User: How does a binder cover a patch of leucines and valine when charged side chains crowd its rim? That is the problem this site on a Verrucomicrobiota anti-sigma factor antagonist poses for a helical minibinder.

Target sequence: MSTVIDGHLDNGILRVKLDVNRMDAFAARDFKKQVDLIWSKDVKQVELDFKQVGFIDSSGVGALLGVYKRLTNTDGQVRLTSVQAPVQSVIELLRLHRIFKIEN

Starting binder: QAAAAAFDDELFERIERFLRRHRPNVDPGMVRELVRILLALFMSGPDLFEELRDILDKAGPGDDPDDREFARDLDEIARVVREQAREAARQ

Folding the sequences together gives this model.
């Protein structure tokens, strides 16, 4: 089955690979649904692999904020890995690097 | 609907000034796309924008230059967006 994400829980860390080139309105909708399906009370941190993602818009940003909000009550961190330059520019412009830990 | 068009142009210009002020070294090929992304973000609704500001306030200023000026500029754009939304609802 084709999915927008490929994720697994690893000792409290939900490791999610974004299997899309664009985090736009269509991808964001499916991302939210698929995160819901794999989310559990055992999730303490989230790691999002952005290697394939070359574009993000407001829908994508909203989806990322949704992940952040799920962890607010647990002080968990959201980490973004392999972030490409166009996406990193959007994140930094919005000061979102203050709430997402970017690791390239 | 000349008034609505004028508000959209003003908002676009405010967002462009915001981008140039807070990210002056952005690749020129990316400027228009980033302005459109920011415009779409602000126009998507005050709740998302207020949520972003509240989250950033809780996260603290960090080491970014002009964080206070950034917050003031963000608040001003949010005010213009709300005014345009109220104007559109009266139409």
């Amino acid at each position: 089955m084709s999915t927008v994400i490929d994720g697994h829980l690893d000792n409290g860390i939900l490791r999610v690979k974004l299997d899309v080139n664009r985090m736009d309105a269509f991808a964001a909708r499916d991302f939210k649904k698929q995160v819901d399906l794999i989310w559990s009370k055992d999730v303490k941190q989230v790691e999002l692999d952005f290697k394939q993602v070359g574009f993000i818009d407001s829908s994508g940003v909203g989806a990322l904020l949704g992940v952040y909000k799920r962890l607010t009550n647990t002080d968990g961190q959201v980490r973004l890995t392999s972030v490409q330059a166009p996406v990193q520019s959007v994140i930094e412009l919005l000061r979102l690097h203050r709430i997402f830990k970017i690791e390239n | 609907q000349a008034a609505a068009a004028a508000f959209d142009d003003e908002l676009f210009e405010r967002i462009e000034r915001f981008l140039r002020r807070h990210r002056p070294n952005v690749d020129p090929g990316m400027v228009r796309e980033l302005v459109r992304i920011l415009l779409a973000l602000f126009m998507s609704g005050p709740d998302l924008f207020e949520e972003l500001r509240d989250i950033l306030d809780k996260a603290g200023p960090g080491d970014d230059p002009d964080d206070r000026e950034f917050a003031r500029d963000l608040d001003e754009i949010a005010r213009v967006v709300r005014e345009q939304a109220r104007e559109a609802a009266r139409q």

Reply: It has to bury the greasy surface without stranding polar groups away from water. Here the target's Val90, Leu93 and Leu94 offer nonpolar surface, while its Lys69, Glu92, Arg95 and Arg98 carry charge. All structures and outcomes here are predictions, with no measurements behind them. Each variant is compared with the baseline, the best design so far.

User: Binder Glu33, in helix 2, has no steady target contact. Is binding lost with E33H?

Reply: No, a large gain is predicted, and E33H enters the baseline. His33 rests against target Phe55 and Asp57 and hydrogen-bonds to the Ile56 backbone. The ring probably suits this loop by offering both a flat surface and a hydrogen bond, without bringing negative charge near Asp57.

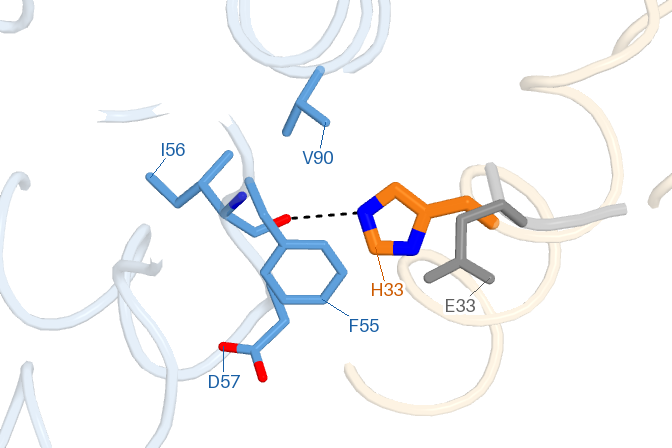
E33H beside target Phe55, Ile56 and Asp57, with the old side chain gray, the new one orange and target residues blue. Dashes in these pictures mark polar contacts in a single prediction; the text counts only contacts that most of the models share.

User: Binder Arg23, in a loop, touches target Leu93 and Arg95 and hydrogen-bonds to the backbone of Glu92 and Leu93. Does R23V outperform the baseline?

Reply: Yes, it is predicted to bind better and is carried forward. Val23 keeps only the Leu93 contact, while the backbone of binder His22 gains a hydrogen bond to target Arg95. Removing a positive charge beside Arg95 may outweigh the lost bonds.

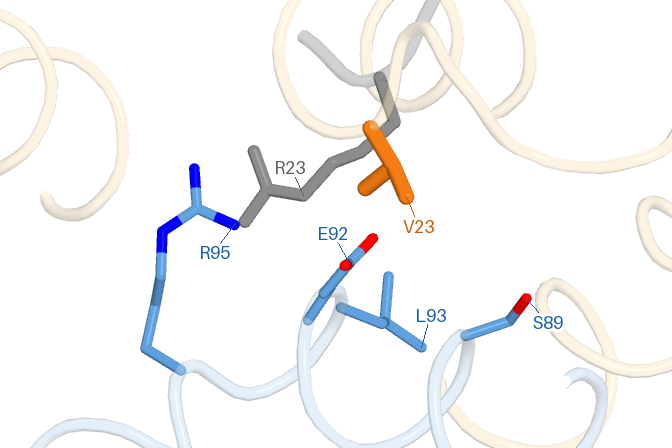
R23V with target Glu92, Leu93 and Arg95.

User: Binder Asp8, in a loop, has no steady target contact, and Met30, in helix 2, lies against target Pro86. Do D8P and M30E together sacrifice binding strength?

Reply: Yes, predicted strength falls, so the baseline stands. Glu30 still meets Pro86, and Pro8 gains no partner. The contacts neither explain the loss nor show which mutation causes it.

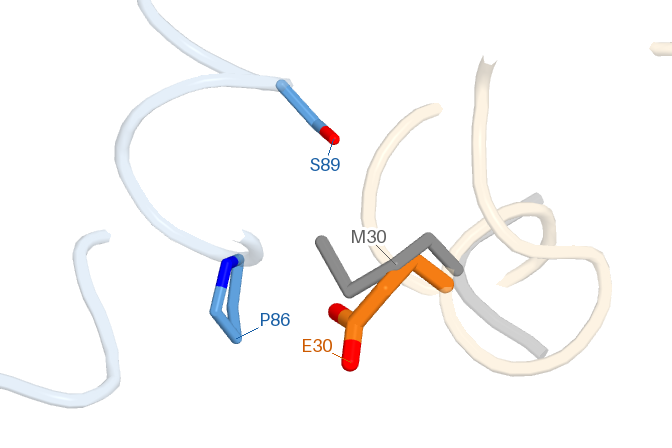
M30E with target Pro86 and Ser89.

User: Binder Leu34, in helix 2, sits against target Ser89, Val90 and Leu93. Binder Glu51, in helix 3, touches target Lys69 and forms a salt bridge with it. Is L34N with E51D a downgrade?

Reply: Yes, a large predicted downgrade. Asp51 keeps the salt bridge. Asn34 hydrogen-bonds to Ser89 and still touches Leu93, but leaves Val90. Lost nonpolar packing at either position could be responsible.

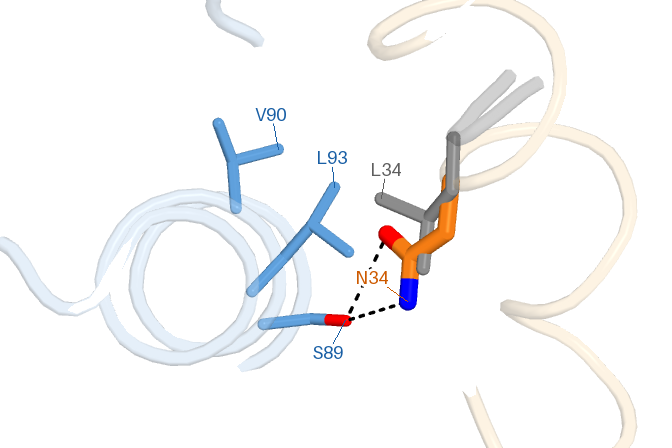
L34N with target Ser89, Val90 and Leu93.

User: If L34N alone replaced that same leucine, would it be worth keeping?

Reply: No, computed binding declines sharply even without E51D. Asn34 again gains the bond to target Ser89 and loses Val90. A polar amide seems a poor substitute for leucine over this greasy surface, at least in this baseline.

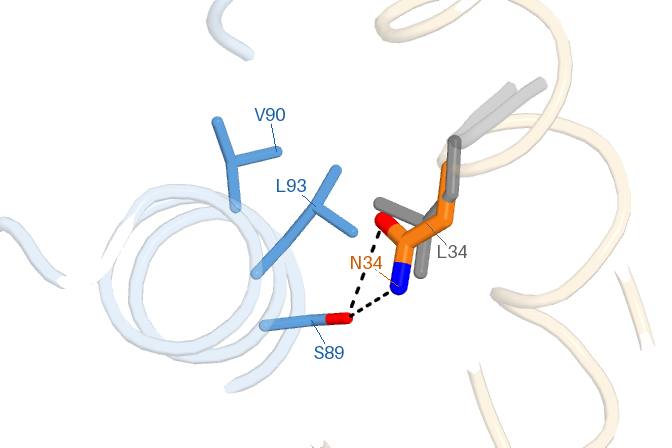
L34N alone, facing target Ser89, Val90 and Leu93.

User: Binder Met30 touches target Pro86, Leu48 in helix 3 touches target Ser58, and Phe70 in helix 4 touches target Arg95. What is the verdict on M30E, L48V and F70V together?

Reply: Strongly unfavourable; modelled binding drops a long way. Glu30 and Val70 keep the same partners, while Val48 shifts to target Gly62. The bond from binder His22 to Arg95 disappears. The smaller valines may fill the interface less well, but no single mutation can be blamed.

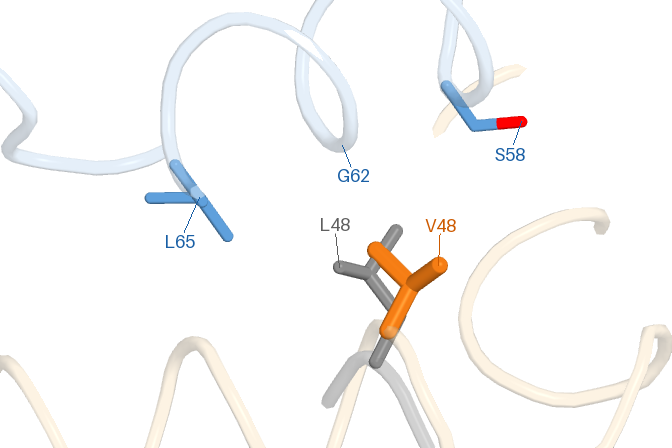
L48V with target Ser58, Gly62 and Leu65.

User: Binder Ile37, in helix 2, contacts target Asp57, Val90 and Leu93. Binder Asp66, in helix 4, forms a salt bridge with target Arg95. Is binding lost with I37V and D66H?

Reply: No, predicted binding improves, and both join the baseline. Val37 keeps Val90 and Leu93 but leaves Asp57, and His66 has no steady contact. Drawing a greasy group away from a carboxylate might help, though the two effects are not separated.

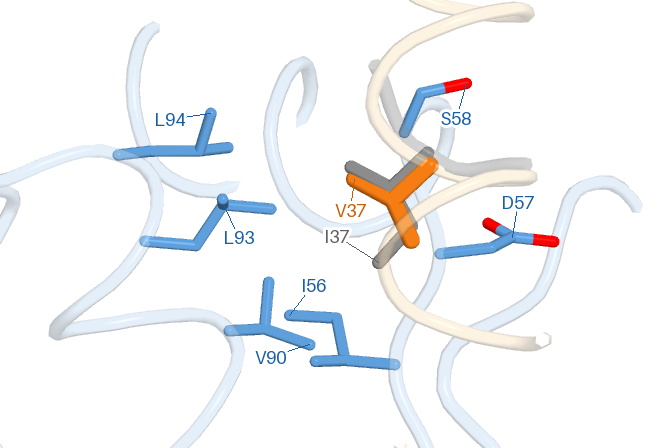
I37V with target Asp57, Val90 and Leu93.

User: Binder Ala40, in helix 2, only grazes target Ser58, and Leu34 still covers target Ser89, Val90 and Leu93. Does L34N with A40G outperform the baseline?

Reply: No, they are predicted to perform alike, and neither mutation is kept. Asn34 makes the same trade as before, and binder Met30 picks up target Ser89. The contacts do not clearly explain why asparagine is tolerated this time.

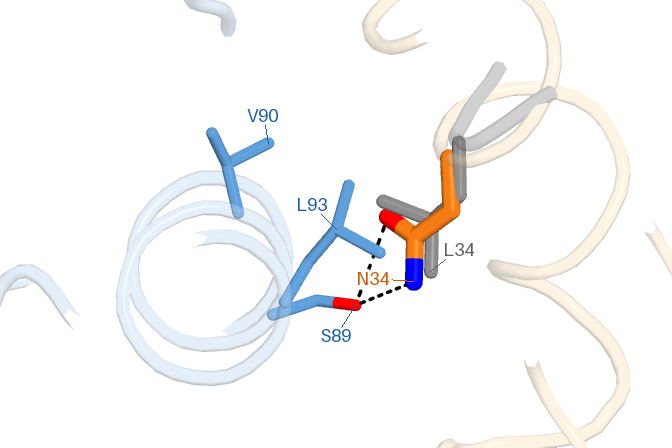
L34N in the variant with A40G, beside target Ser89, Val90 and Leu93.

User: Binder Ala85, in helix 4, has no steady target contact, while Met30 and Leu34 lie along the target helix bearing Pro86 and Leu93. Does combining M30E, L34N and A85G sacrifice strength?

Reply: Yes, much of the predicted strength goes. Glu30 stays on Pro86, Asn34 touches only Leu93, and Gly85 has no partner. Thinner packing and a helix loosened by glycine could both contribute.

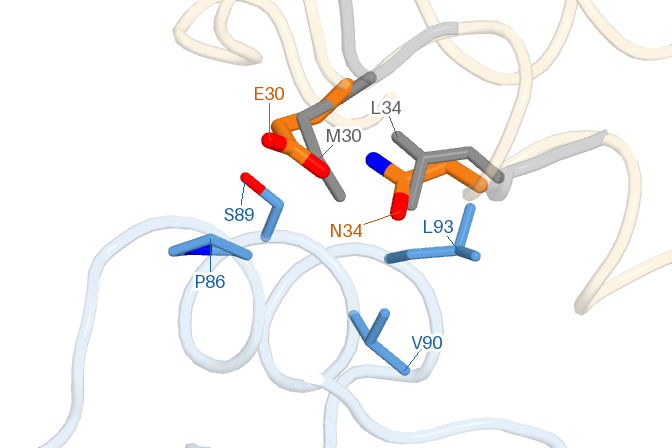
L34N and M30E with target Pro86, Ser89, Val90 and Leu93.

User: Binder Leu11, in helix 1, makes no lasting contact with the target. Should L11V be considered a downgrade?

Reply: No, it is predicted to be a lateral move and is not adopted. Val11 makes no lasting contact either, which probably explains the indifference.

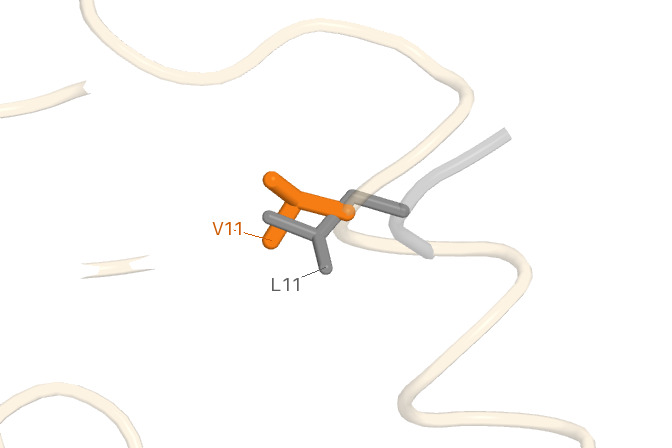
L11V, with no target residue close enough to draw.

User: Binder Leu34 retains its contacts with target Ser89, Val90 and Leu93. Would L34N by itself be worth keeping in the present baseline?

Reply: No, binding is expected to decline. Asn34 once more bonds to Ser89 and gives up Val90. Leucine therefore looks preferable in both baselines, although the neutral pairing with A40G suggests that the cost depends on the surroundings.

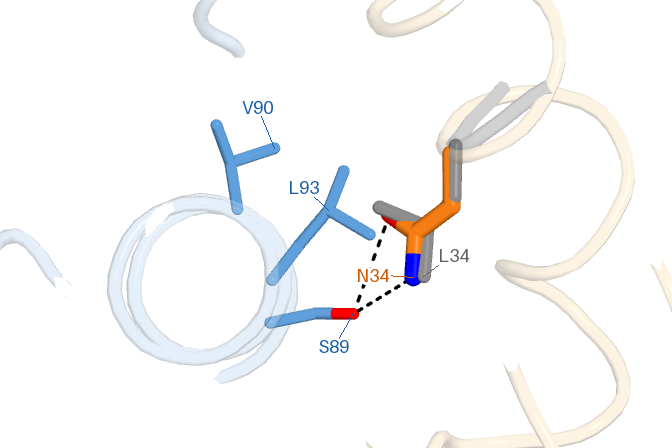
L34N next to target Ser89, Val90 and Leu93.

User: Binder Phe70 leans on target Arg95. What verdict would you give F70V alone?

Reply: Unfavourable; predicted binding falls steeply. Val70 still reaches Arg95, but the backbone bond from binder His22 to that arginine vanishes, as in the earlier variant containing F70V. The broad aromatic ring may hold Arg95 in position in a way that valine cannot.

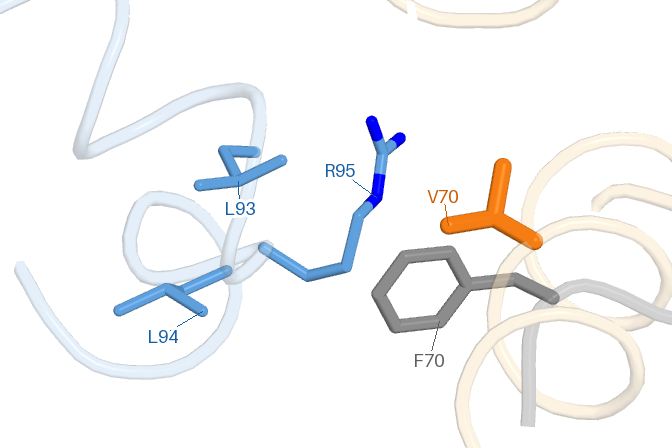
F70V with target Leu93, Leu94 and Arg95.

User: Binder Met30 meets target Pro86, binder Pro61 in a loop brushes target Arg98, and binder Ile77 in helix 4 has no steady contact. Is binding lost with M30E, P61I and I77L?

Reply: No, a gain is predicted, and all three enter the baseline. Ile61 now lies against target Arg95, Glu30 stays on Pro86, and Leu77 has no target partner. The added packing on Arg95 is a plausible cause, but P61I is not isolated.

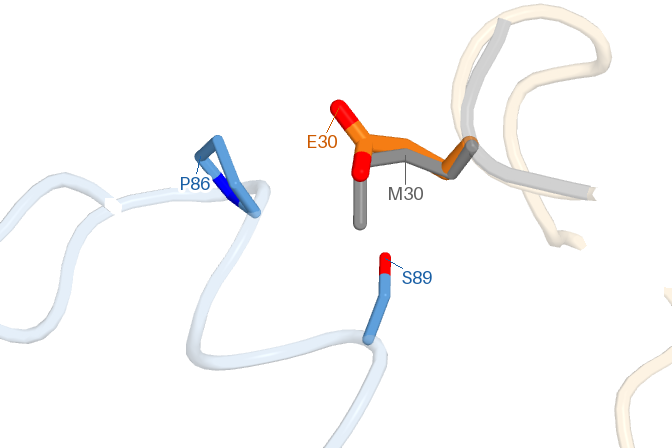
M30E beside target Pro86 and Ser89.

User: Binder Glu51 now touches target Leu65 and Lys69, pairing with the lysine's charge. Does E51D outperform the baseline?

Reply: No, their computed binding is similar, so Glu51 stays. The shorter Asp51 loses the packing but keeps the salt bridge, and binder Leu56 gains target Ile99. Charge may matter more than reach here.

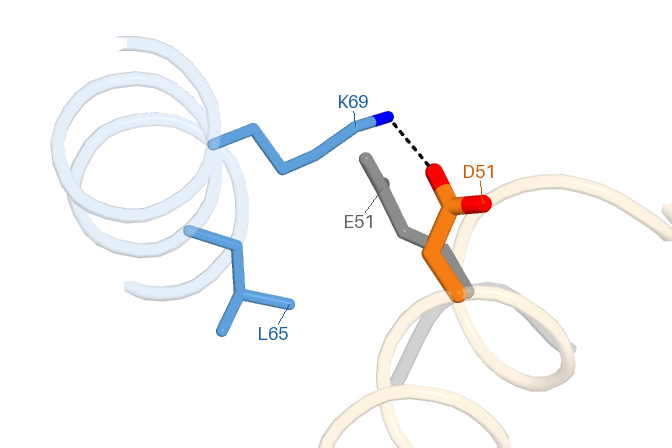
E51D with target Leu65 and Lys69.

User: Binder Ala40 makes only glancing contact with target Ser58. Does A40G alone sacrifice strength?

Reply: No, predicted strength is preserved, and the baseline is unchanged. Gly40 skims Ser58 too, so the alanine methyl probably adds little to the interface.

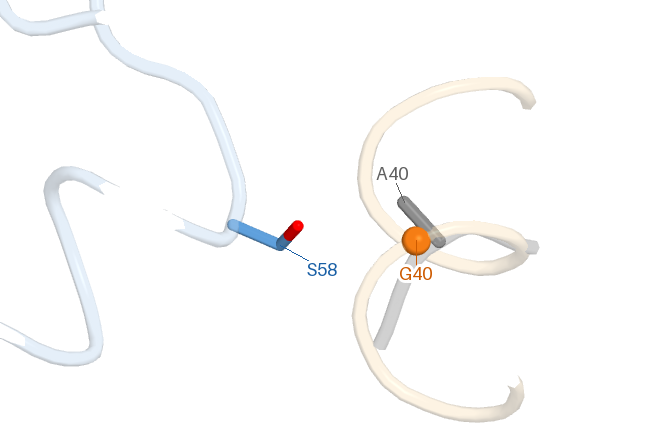
A40G with target Ser58.

User: Binder Gly45, in a loop, has no steady contact, while Glu51 engages target Leu65 and Lys69. Is G45H with E51D a downgrade?

Reply: No, it is essentially a lateral move in the predictions and is not kept. His45 hydrogen-bonds to target Ser58, Asp51 keeps the salt bridge, and binder Leu48 moves from Ser58 to target Gly62 and Leu65. The contacts appear to be rearranged without net benefit.

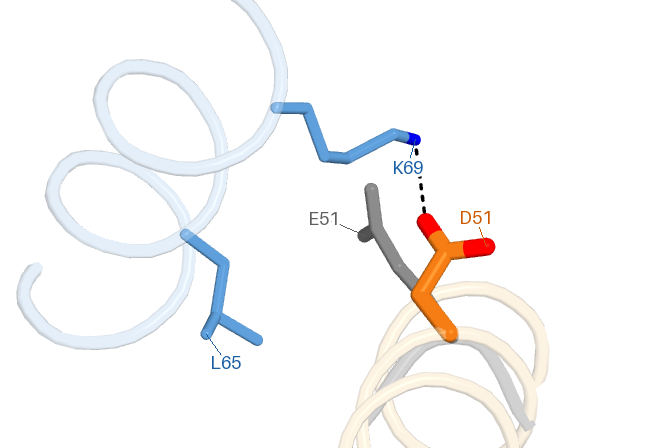
E51D in the variant with G45H, beside target Leu65 and Lys69.

User: Binder His22, in helix 1, hydrogen-bonds through its backbone to target Arg95. Would H22W be worth keeping?

Reply: Not especially; modelled binding barely changes, and His22 stays. Trp22 loses the bond and only brushes Arg95. That bond thus seems dispensable here, so its loss alone is unlikely to explain the F70V result.

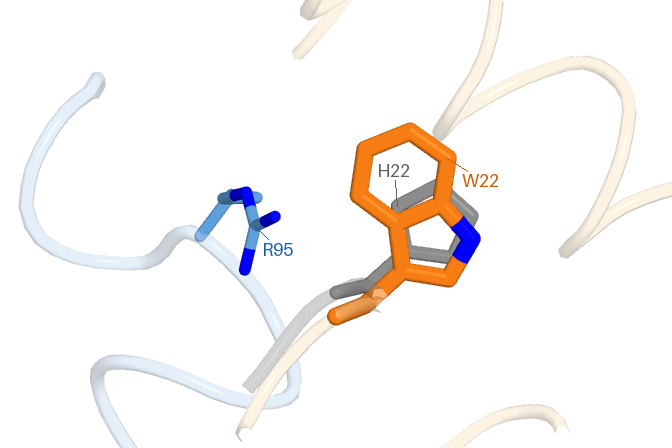
H22W with target Arg95.

User: Binder Leu19, in helix 1, just reaches target Leu93, and Glu51 still meets target Leu65 and Lys69. What is the verdict on L19S with E51D?

Reply: Neutral; predicted binding is flat, and neither is adopted. Ser19 remains marginal and Asp51 keeps its salt bridge. Binder Phe18 gains target Leu93, and binder Val23 gains target Ser89 and Glu92, perhaps compensating for the smaller side chains.

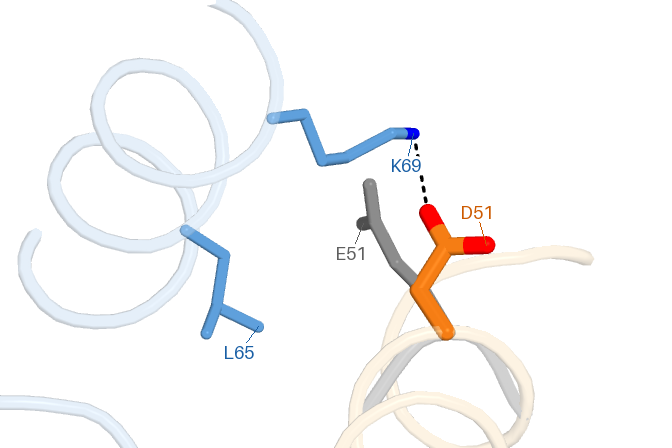
E51D in the variant with L19S, beside target Leu65 and Lys69.

User: Which design comes out best overall?

Reply: The one carrying R23V, M30E, E33H, I37V, P61I, D66H and I77L. It is predicted to bind far better than the start, and its interface is modelled with confidence.

Final binder: QAAAAAFDDELFERIERFLRRHVPNVDPGEVRHLVRVLLALFMSGPDLFEELRDILDKAGIGDDPHDREFARDLDELARVVREQAREAARQ

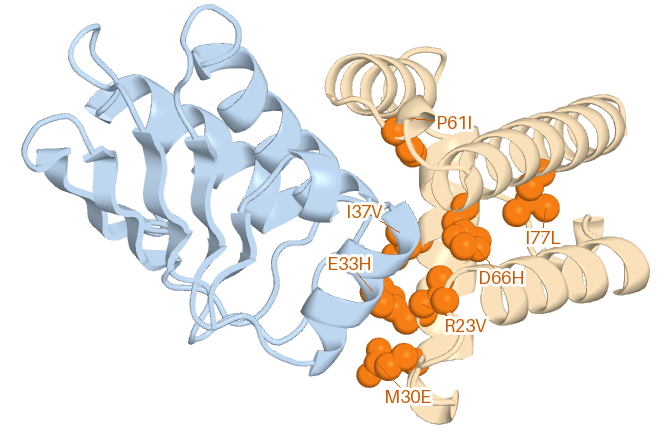
The final complex, with the target pale blue, the binder pale orange and side chains that differ from the start as orange spheres.

User: What does this target want from a binder?

Reply: The predictions favor nonpolar cover for target Val90 and Leu93, a patch served by binder Val23, Leu34, Val37 and Leu38. Beside it, they favor histidine at binder position 33, packing and hydrogen-bonding along the target loop from Phe55 to Asp57.

Around target Arg95, they favor the large aromatic side chain of binder Phe70. Binder Leu56 and Ile61 add packing there and Asp67 pairs with target Arg95 and Arg98, though their separate contributions are untested. On helix 3, binder Leu52 and Ile55 cover target Leu65, and either acidic residue at position 51 can pair with target Lys69. Binder positions 11, 19, 22, 40 and 45 tolerate the mutations tried.

The predictions argue against arginine at binder position 23, glutamate at 33, valine at 70 and, in most settings, asparagine at 34. At this site, an extra hydrogen bond is no dependable replacement for nonpolar packing.